# Dressing a helical minibinder for a glutathione transferase, swap by swap

The target is a glutathione transferase from Protostomia, and the sequence used here may be only one domain of it. Structures and binding effects alike in this document are computed, not measured.

Target sequence: MAQYKLTYFNGRGAAEIIRQLFVVAEKDYEDIRISGEDWPKHKAAMPFGQMPVLDVDGKKLGQSYSIARYLAKQFGTISLIH

Starting binder, 94 residues: SRRALLIVIIFLRLLINLAKNGVSDEDFREVLRDIKDTFKRMYREIKRSGEPDEELLRFLAELIRLFERLLENPDMPAEERGEEIERIEDRYLS

Modelled complex:
């Protein structure tokens, strides 16, 4: 079972749609929220210097379209019907 | 089922958000294609279930056909693709 960590600001934006998907699909994830004050400390560690970032077993996906493609592939399985 | 419908709606909203936020047409089409394939898989799984949700199956079939049309037209702007998706969502939820 993959370990998911989603990193974004504490706010809705693009990340809120992704959060809703994890909740509805009943998939566990770590919801990491970074304050605007702390963001400069974390920016260099992000794949494209931006958020949201989805970490899948230690691999960081940046850019919203890459995250969307990944989630489309993962969340269309039989387990979503049960 | 209700969970499957909510997942479908959330994917539609992801597409609408991408269309509004300056993603390239090529990248948008790649996401659209991937979500279409996911909806095809969901359709097959739901159709195979013991008591398939026929309303959801009709909605998925409509979405798959819409996505095929949107992919056939390489010159359609992402904003226009997003508007088409928004219209079909609104019609279904009304």
């Amino acid at each position: 079972m993959a370990q998911y960590k989603l990193t974004y600001f504490n706010g809705r934006g693009a990340a809120e749609i992704i959060r809703q998907l994890f909740v509805v699909a009943e998939k566990d994830y770590e919801d990491i929220r970074i304050s605007g004050e702390d963001w400069p400390k974390h920016k260099a560690a992000m794949p494209f210097g931006q958020m949201p970032v989805l970490d899948v077993d230690g691999k960081k996906l940046g850019q919203s379209y890459s995250i969307a493609r990944y989630l489309a592939k993962q969340f269309g399985t039989i387990s979503l019907i049960h | 089922s209700r969970r499957a419908l909510l997942i479908v709606i959330i994917f539609l909203r992801l597409l609408i958000n991408l269309a509004k936020n300056g993603v390239s047409d090529e990248d948008f089409r790649e996401v659209l294609r991937d979500i279409k394939d996911t909806f095809k898989r969901m359709y097959r799984e739901i159709k195979r279930s013991g008591e398939p949700d026929e309303e959801l199956l009709r909605f998925l079939a409509e979405l798959i056909r819409l996505f095929e049309r949107l992919l056939e037209n390489p010159d359609m702007p992402a904003e226009e693709r997003g508007e088409e998706i928004e219209r079909i969502e609104d019609r279904y939820l009304s």

The starting design lays two helices on the target. Along helix 1, the binder's Leu6, Ile7, Ile10, Phe11 and Leu14 press nonpolar side chains against the target's Ile17, Leu21, Val24 and Leu71, while Arg3 pairs with the target's Glu26. Helix 2 is more polar: Asp27 and Val31 rest on the target's Tyr65, Glu30 and Asp34 form salt bridges with Arg69, and Thr38 hydrogen-bonds to the backbone of Ala72.

Each candidate below alters the incumbent, the best design so far. Its swaps are carried forward only if it becomes the new incumbent.

1. Q: Arg41, on helix 2, only grazes the target's Ala72, Lys73 and Gly76. What happens when R41N replaces it with a shorter, neutral side chain?
A: Predicted affinity holds steady, and the incumbent stays. Asn41 makes no lasting contact with the target, while the binder's Arg3 gains a hydrogen bond to the backbone of Ser79. The old arginine probably contributed little, having only loose contacts to lose.

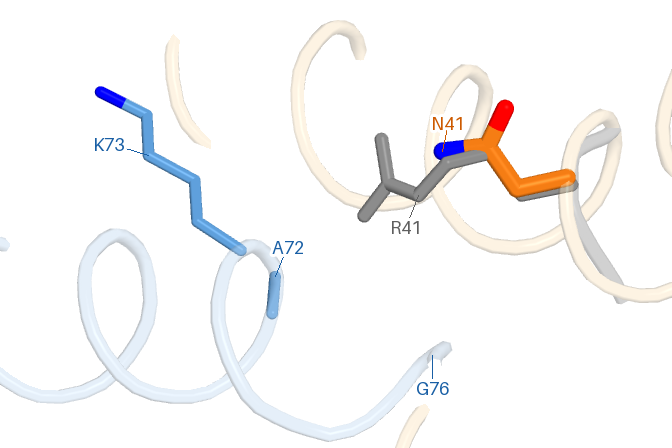
R41N, with the old side chain in gray, the new one in orange and the target's Ala72, Lys73 and Gly76 in blue. The close-ups each come from a single predicted structure, whose polar contacts are dashed; some don't hold up in repeat predictions, and the text doesn't count them.

2. Q: R13H/L18M/I35K/R41E changes both helices. Arg13 brushes the target's Ile17, Leu18 packs on Ser64 and Tyr65, Ile35 lightly touches Ala72, and Arg41 skirts Ala72, Lys73 and Gly76. Can the interface absorb all four?
A: Predicted affinity decreases sharply, so none is kept. The model offers no trustworthy placement, which leaves no new contacts to read. Putting a charged lysine beside Ala72 may hurt, but the four swaps can't be separated.

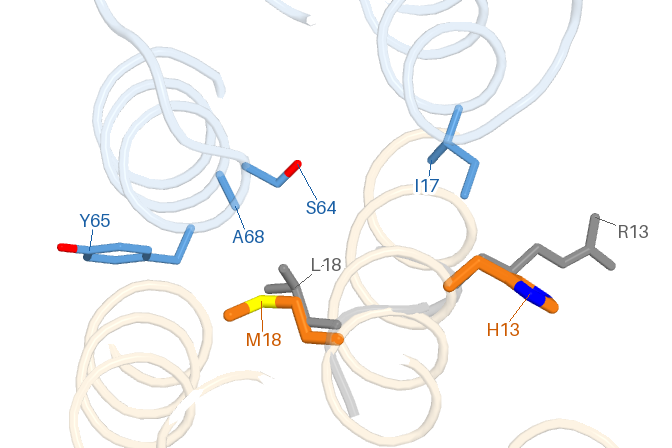
L18M and R13H, laid onto the earlier design's pose, near the target's Ile17, Ser64, Tyr65 and Ala68.

3. Q: I7E/D27E puts glutamate at two sites. On helix 1, Ile7 packs on the target's Leu21; at the start of helix 2, Asp27 packs on Tyr65. Does the added acid suit them?
A: It costs a great deal: predicted affinity falls steeply and the incumbent remains. Again the modelled complex is too uncertain to interpret. The likelier culprit is I7E, which sets a charge against nonpolar Leu21, whereas D27E keeps the same charge.

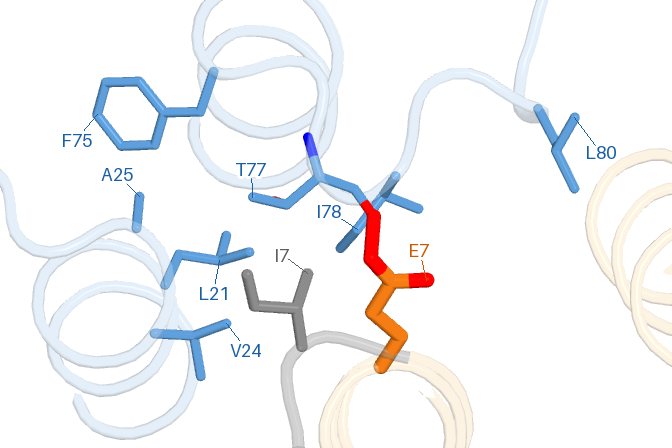
I7E, with the target's Leu21, Val24, Ala25, Phe75, Thr77, Ile78 and Leu80.

4. Q: Glu45, on helix 2, has no steady contact with the target. Does E45Q, which trades its charge for a neutral amide of similar size, make it useful?
A: Predicted affinity increases, and Gln45 joins the incumbent. Its side chain now hydrogen-bonds to the backbone of the target's Ile78. As the only swap, it earns the credit, probably through that new bond.

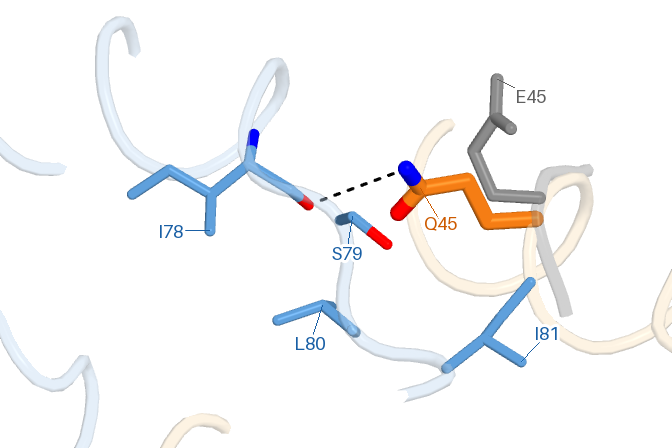
E45Q, beside the target's Ile78, Ser79, Leu80 and Ile81.

5. Q: V23W/D34E/T38L/Q45I mostly adds bulk. In the incumbent, Val23 packs on the target's Tyr65, Asp34 forms a salt bridge with Arg69, and Thr38 and Gln45 hydrogen-bond to the backbones of Ala72 and Ile78. Is more bulk better?
A: No, predicted affinity decreases and all four are dropped. Trp23 spreads over Gln63, Ser64 and Tyr65, Glu34 pairs with Lys73, and Ile45 packs on Ile81, but Leu38 merely grazes its neighbors. A likely cost is that leucine and isoleucine side chains can't replace the two lost hydrogen bonds.

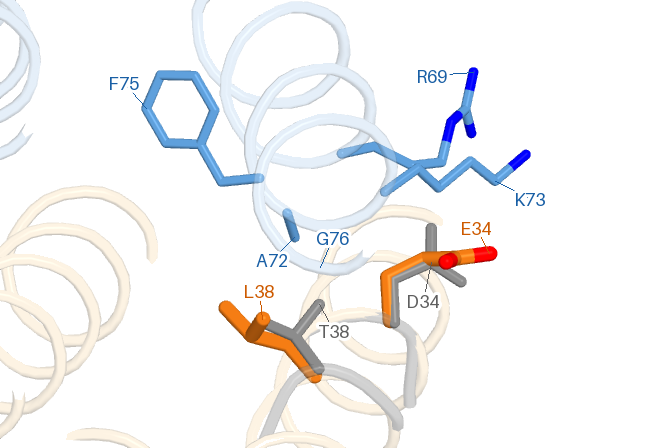
D34E and T38L, around the target's Arg69, Ala72, Lys73, Phe75 and Gly76.

6. Q: D27E/E30L revisits the start of helix 2. Asp27 packs on the target's Tyr65, and Glu30 both packs on Arg69 and forms a salt bridge with it. Is that salt bridge worth more than a nonpolar side chain?
A: Predicted affinity increases, and both swaps are carried forward. Glu27 still packs on Tyr65, Leu30 still packs on Arg69 without the salt bridge, and the binder's Val31 gains contact with Ala68. Nonpolar packing may make up for the lost charge pair, though the two swaps share the credit.

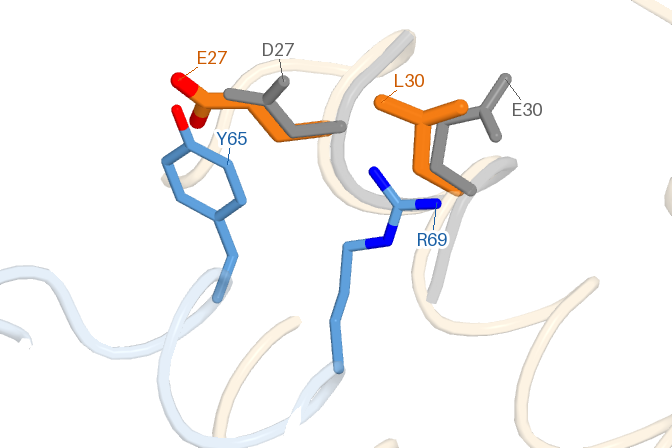
E30L and D27E, against the target's Tyr65 and Arg69.

7. Q: Ile10, in the middle of helix 1, packs on the target's Gln20, Leu21 and Val24. Does I10L, a change of shape but not of size, matter?
A: It does, as predicted affinity increases and Leu10 enters the incumbent. Leu10 touches the same three residues, while the binder's Ile46 now reaches Leu80. The contacts don't fully explain the gain; a better fit of the leucine is one possibility.

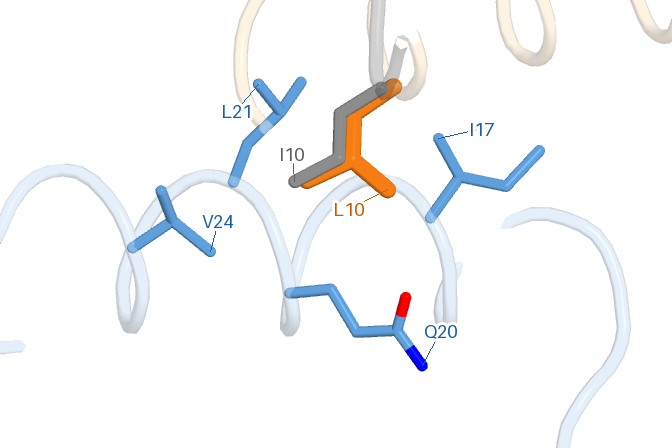
I10L, among the target's Ile17, Gln20, Leu21 and Val24.

8. Q: Glu27 packs on the target's Tyr65. Would E27W, placing one aromatic ring near another, do better?
A: Predicted affinity decreases, so Glu27 stays. Trp27 packs on Tyr65 too, and the binder's Val23 joins it, but Arg3 loses its hydrogen bond to the backbone of Val24. The local contacts look sound and don't clearly account for the loss.

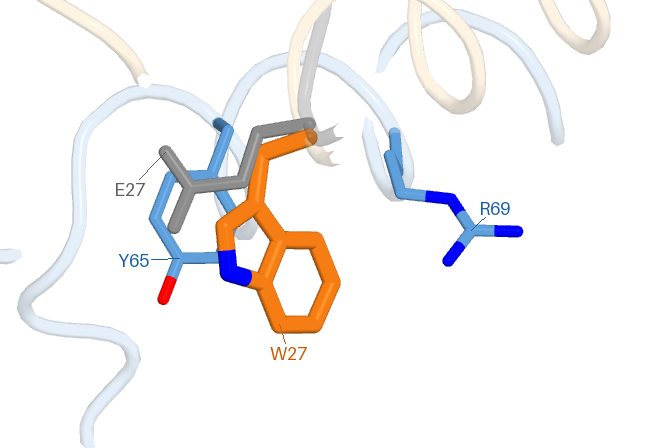
E27W, facing the target's Tyr65 and Arg69.

9. Q: I7M/T38A/R41N/I46V touches both helices. Ile7 packs on the target's Val24, Thr38 hydrogen-bonds to the backbone of Ala72 and packs on Gly76, Arg41 grazes Ala72, Lys73 and Gly76, and Ile46 packs on Leu80. What does the exchange bring?
A: Predicted affinity increases, and all four swaps are adopted. Met7 now reaches Val24, Ala25, Phe75 and Leu80, and Gln45 adds a hydrogen bond to the backbone of Leu80. Ala38 and Asn41 touch the target only lightly, and Val46 has no steady contact. Methionine's long nonpolar side chain probably helps, but the credit is shared.

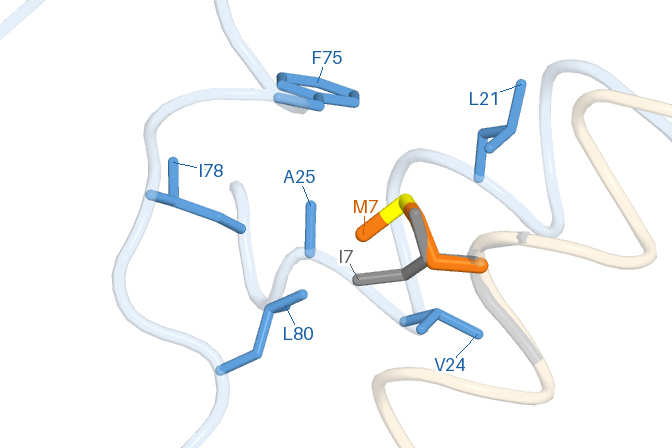
I7M, with the target's Leu21, Val24, Ala25, Phe75, Ile78 and Leu80.

10. Q: Val31, on helix 2, packs on the target's Tyr65, Ala68 and Arg69. Can V31H put a larger, more polar ring there?
A: Predicted affinity drops sharply, and the valine stays. His31 keeps Tyr65 and Arg69 but loses Ala68, and the binder's Ala4, Arg13 and Asn17 each lose a contact elsewhere. The ring is probably too big or too polar to sit against small, nonpolar Ala68.

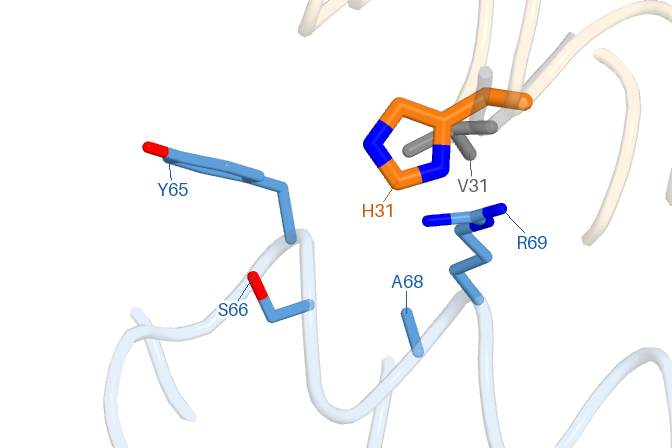
V31H, near the target's Tyr65, Ser66, Ala68 and Arg69.

11. Q: R3V/L14D/L30Q/A38I reverses the character of several sites. Arg3 forms a salt bridge with the target's Glu26 and hydrogen-bonds to the backbones of Val24 and Ser79, Leu14 packs on Ile17 and Ala68, Leu30 packs on Arg69, and Ala38 grazes Ala72 and Gly76. Does the interface survive?
A: Predicted affinity collapses, and the incumbent is unchanged. No reliable arrangement emerges from the model. A charged aspartate facing Ile17 and the loss of Arg3's charge are both plausible causes, but the set can't be untangled.

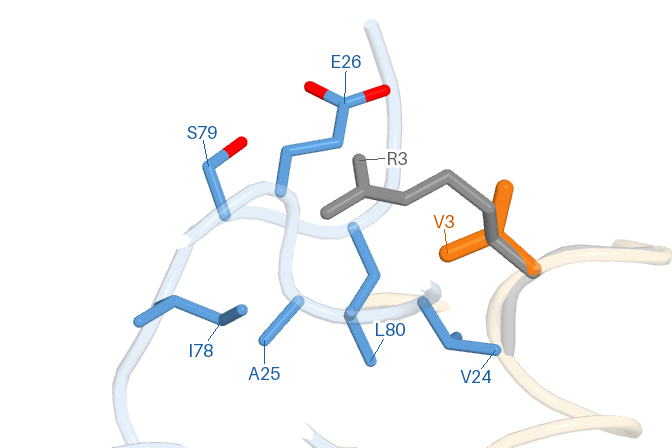
R3V, laid onto the earlier design's pose, near the target's Val24, Ala25, Glu26, Ile78, Ser79 and Leu80.

12. Q: Glu89 lies on helix 4, without steady contact with the target. Does E89I register at all?
A: Predicted affinity is essentially unchanged, and Glu89 stays. Ile89 doesn't touch the target either. The binder's Arg13 loses its packing on Ile17, apparently at little cost.

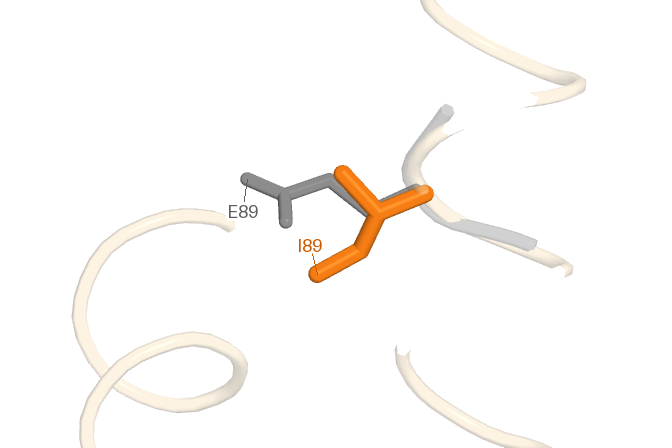
E89I, with no target residue close enough to be drawn.

13. Q: E27Y/V31I/N41H/Q45S reworks helix 2. Glu27 packs on the target's Tyr65, Val31 on Tyr65, Ala68 and Arg69; Asn41 grazes Gly76 and Thr77, and Gln45 hydrogen-bonds to the backbones of Ile78 and Leu80. Are these gentle substitutions?
A: Far from it: predicted affinity decreases sharply and none is kept. Tyr27 and Ile31 hold on to Tyr65, but Ile31 loses Ala68 and Arg69, His41 has no steady contact, and Ser45 only skims residues 79 to 82. Serine's shorter side chain probably can't replace glutamine's hydrogen bonds, though the blame is shared.

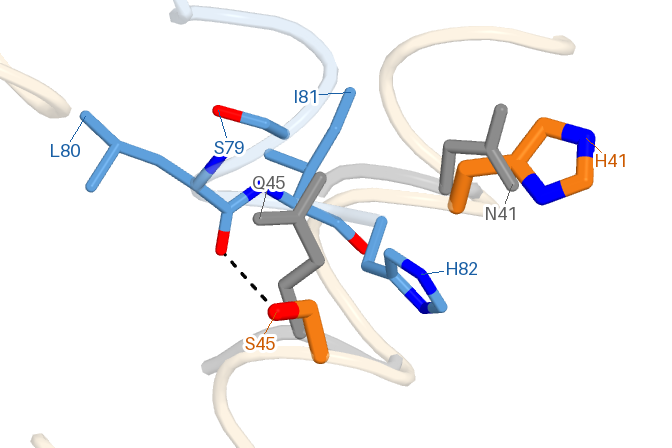
Q45S and N41H, with the old binder laid onto the new pose, near the target's Ser79, Leu80, Ile81 and His82.

14. Q: N17E/F67M pairs a contact site with a remote one. Asn17, on helix 1, packs on the target's Ala14, while Phe67, on helix 3, has no steady target contact. Does a longer, charged side chain at 17 help?
A: Predicted affinity stays level, and neither swap is carried forward. Glu17 packs on Gly13, Ala14 and Ile17, and Leu10 also reaches Ile17. The added contacts seem to bring no net benefit.

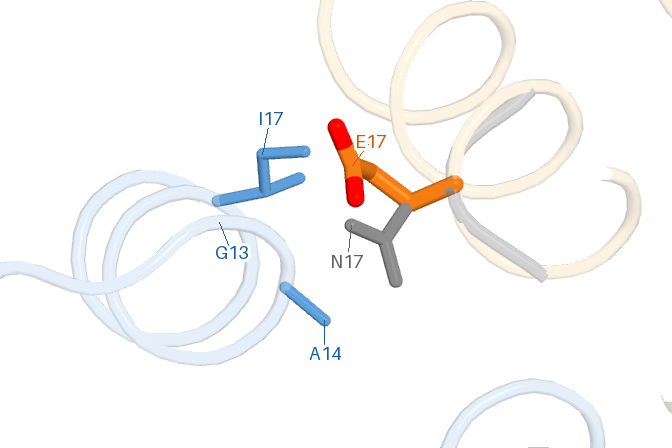
N17E, at the target's Gly13, Ala14 and Ile17.

15. Q: N17E/E79R tries the same glutamate with a different partner. Asn17 packs on the target's Ala14, and Glu79, on helix 4, lacks steady contact. Does the company matter?
A: Not noticeably; predicted affinity barely moves, and the incumbent stands. Glu17 again covers Gly13, Ala14 and Ile17, and Arg79 stays off the target. Position 17 appears tolerant.

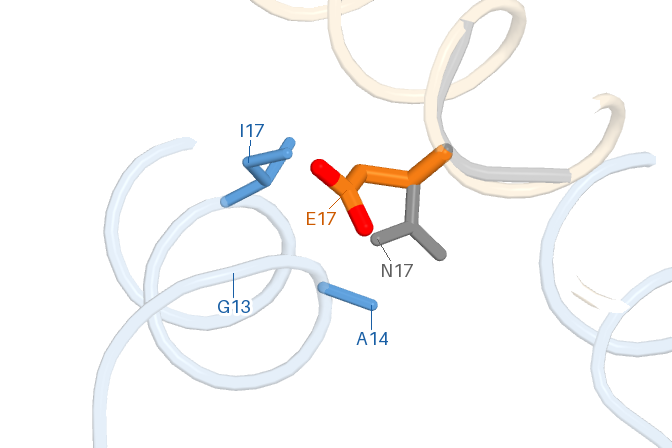
N17E, in the E79R pairing, at the target's Gly13, Ala14 and Ile17.

16. Q: R3E/L30V reverses a charge and trims a side chain. Arg3 pairs with the target's Glu26, packs on Leu80 and hydrogen-bonds to the backbones of Val24 and Ser79; Leu30 packs on Arg69. How much rides on them?
A: Predicted affinity decreases, so both originals remain. Glu3 just grazes Val24, while Val30 still packs on Arg69. Asp34 also loses its salt bridge with Lys73. Repulsion between Glu3 and the target's Glu26 is a likely part of the cost.

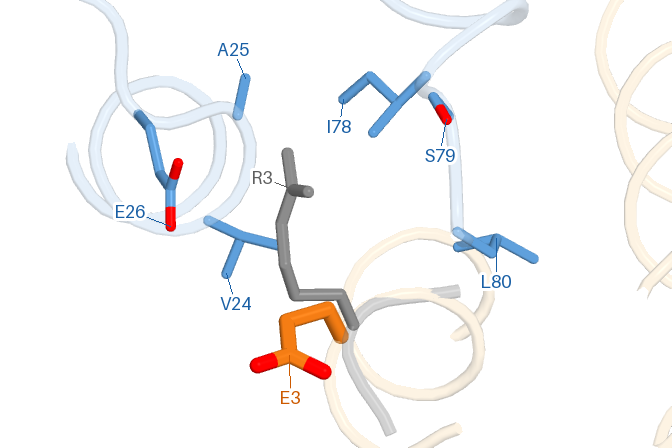
R3E, near the target's Val24, Ala25, Glu26, Ile78, Ser79 and Leu80.

17. Q: M7N/L10I/L14F/I35Q alters the nonpolar face. Met7 packs on the target's Val24, Ala25, Phe75 and Leu80, Leu10 on Gln20, Leu21 and Val24, and Leu14 on Ile17 and Ala68, while Ile35 grazes Ala72. Is there slack here?
A: Little, it seems: predicted affinity plunges and nothing is kept. The model finds no dependable pose. Polar Asn7 among nonpolar neighbors is a reasonable suspect, but not an isolated one.

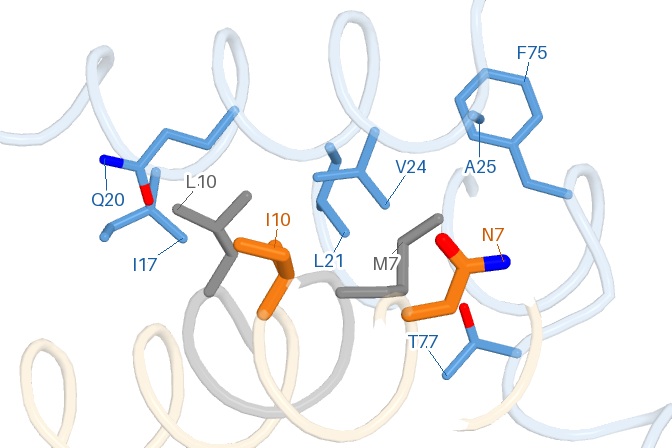
M7N and L10I, with the target's Ile17, Gln20, Leu21, Val24, Ala25, Phe75 and Thr77.

18. Q: Lys36, on helix 2, has no steady contact with the target. Does K36R, which keeps the positive charge, change anything?
A: Predicted affinity remains about the same, and Lys36 stays. Arg36 makes no steady contact either, which fits the flat result.

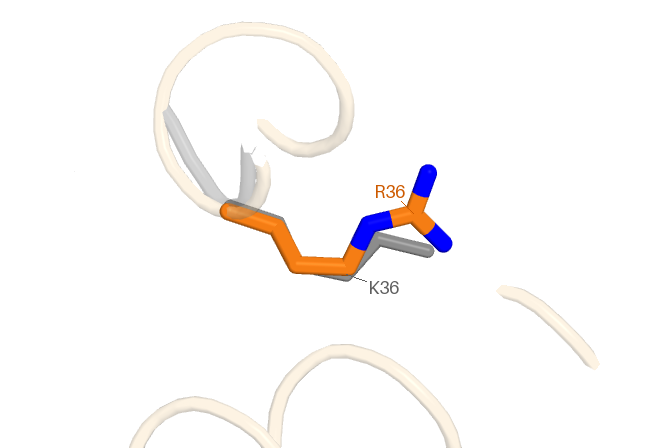
K36R, with no target residue close enough to be drawn.

The best design overall is the incumbent set by candidate 9, carrying I7M/I10L/D27E/E30L/T38A/R41N/E45Q/I46V. Its predicted affinity is far higher than the starting design's.

Final binder: SRRALLMVILFLRLLINLAKNGVSDEEFRLVLRDIKDAFKNMYRQVKRSGEPDEELLRFLAELIRLFERLLENPDMPAEERGEEIERIEDRYLS

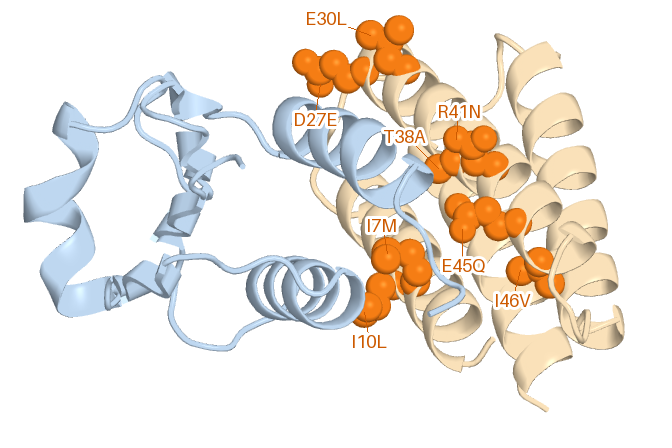
The whole final complex, with the target in pale blue, the binder in pale orange and the side chains that differ from the start as orange spheres.

What does this target want from a binder? The predictions favor a nonpolar stripe along helix 1: methionine at 7, leucine at 10 and leucine at 14, facing the target's Ile17, Leu21, Val24, Phe75 and Leu80. Polar or charged swaps at 7 and 14 appear only in candidates that fare badly, always alongside other changes. At its edge, Arg3 suits Glu26; both replacements come in losing combinations.

On helix 2, the clearest single-swap lessons are to keep Val31 compact against Ala68 and to use Gln45 for backbone hydrogen bonds. Glutamate at 27 is favored over tryptophan. Leucine at 30 works beside Arg69, though its gain arrives together with D27E. Asp34 is best left acidic, facing Arg69 and Lys73.

Avoid charge against the nonpolar patch, and don't assume that more bulk or more contacts means tighter predicted binding. Position 17 and the sites away from the target show little effect, so they are poor places to look for large gains.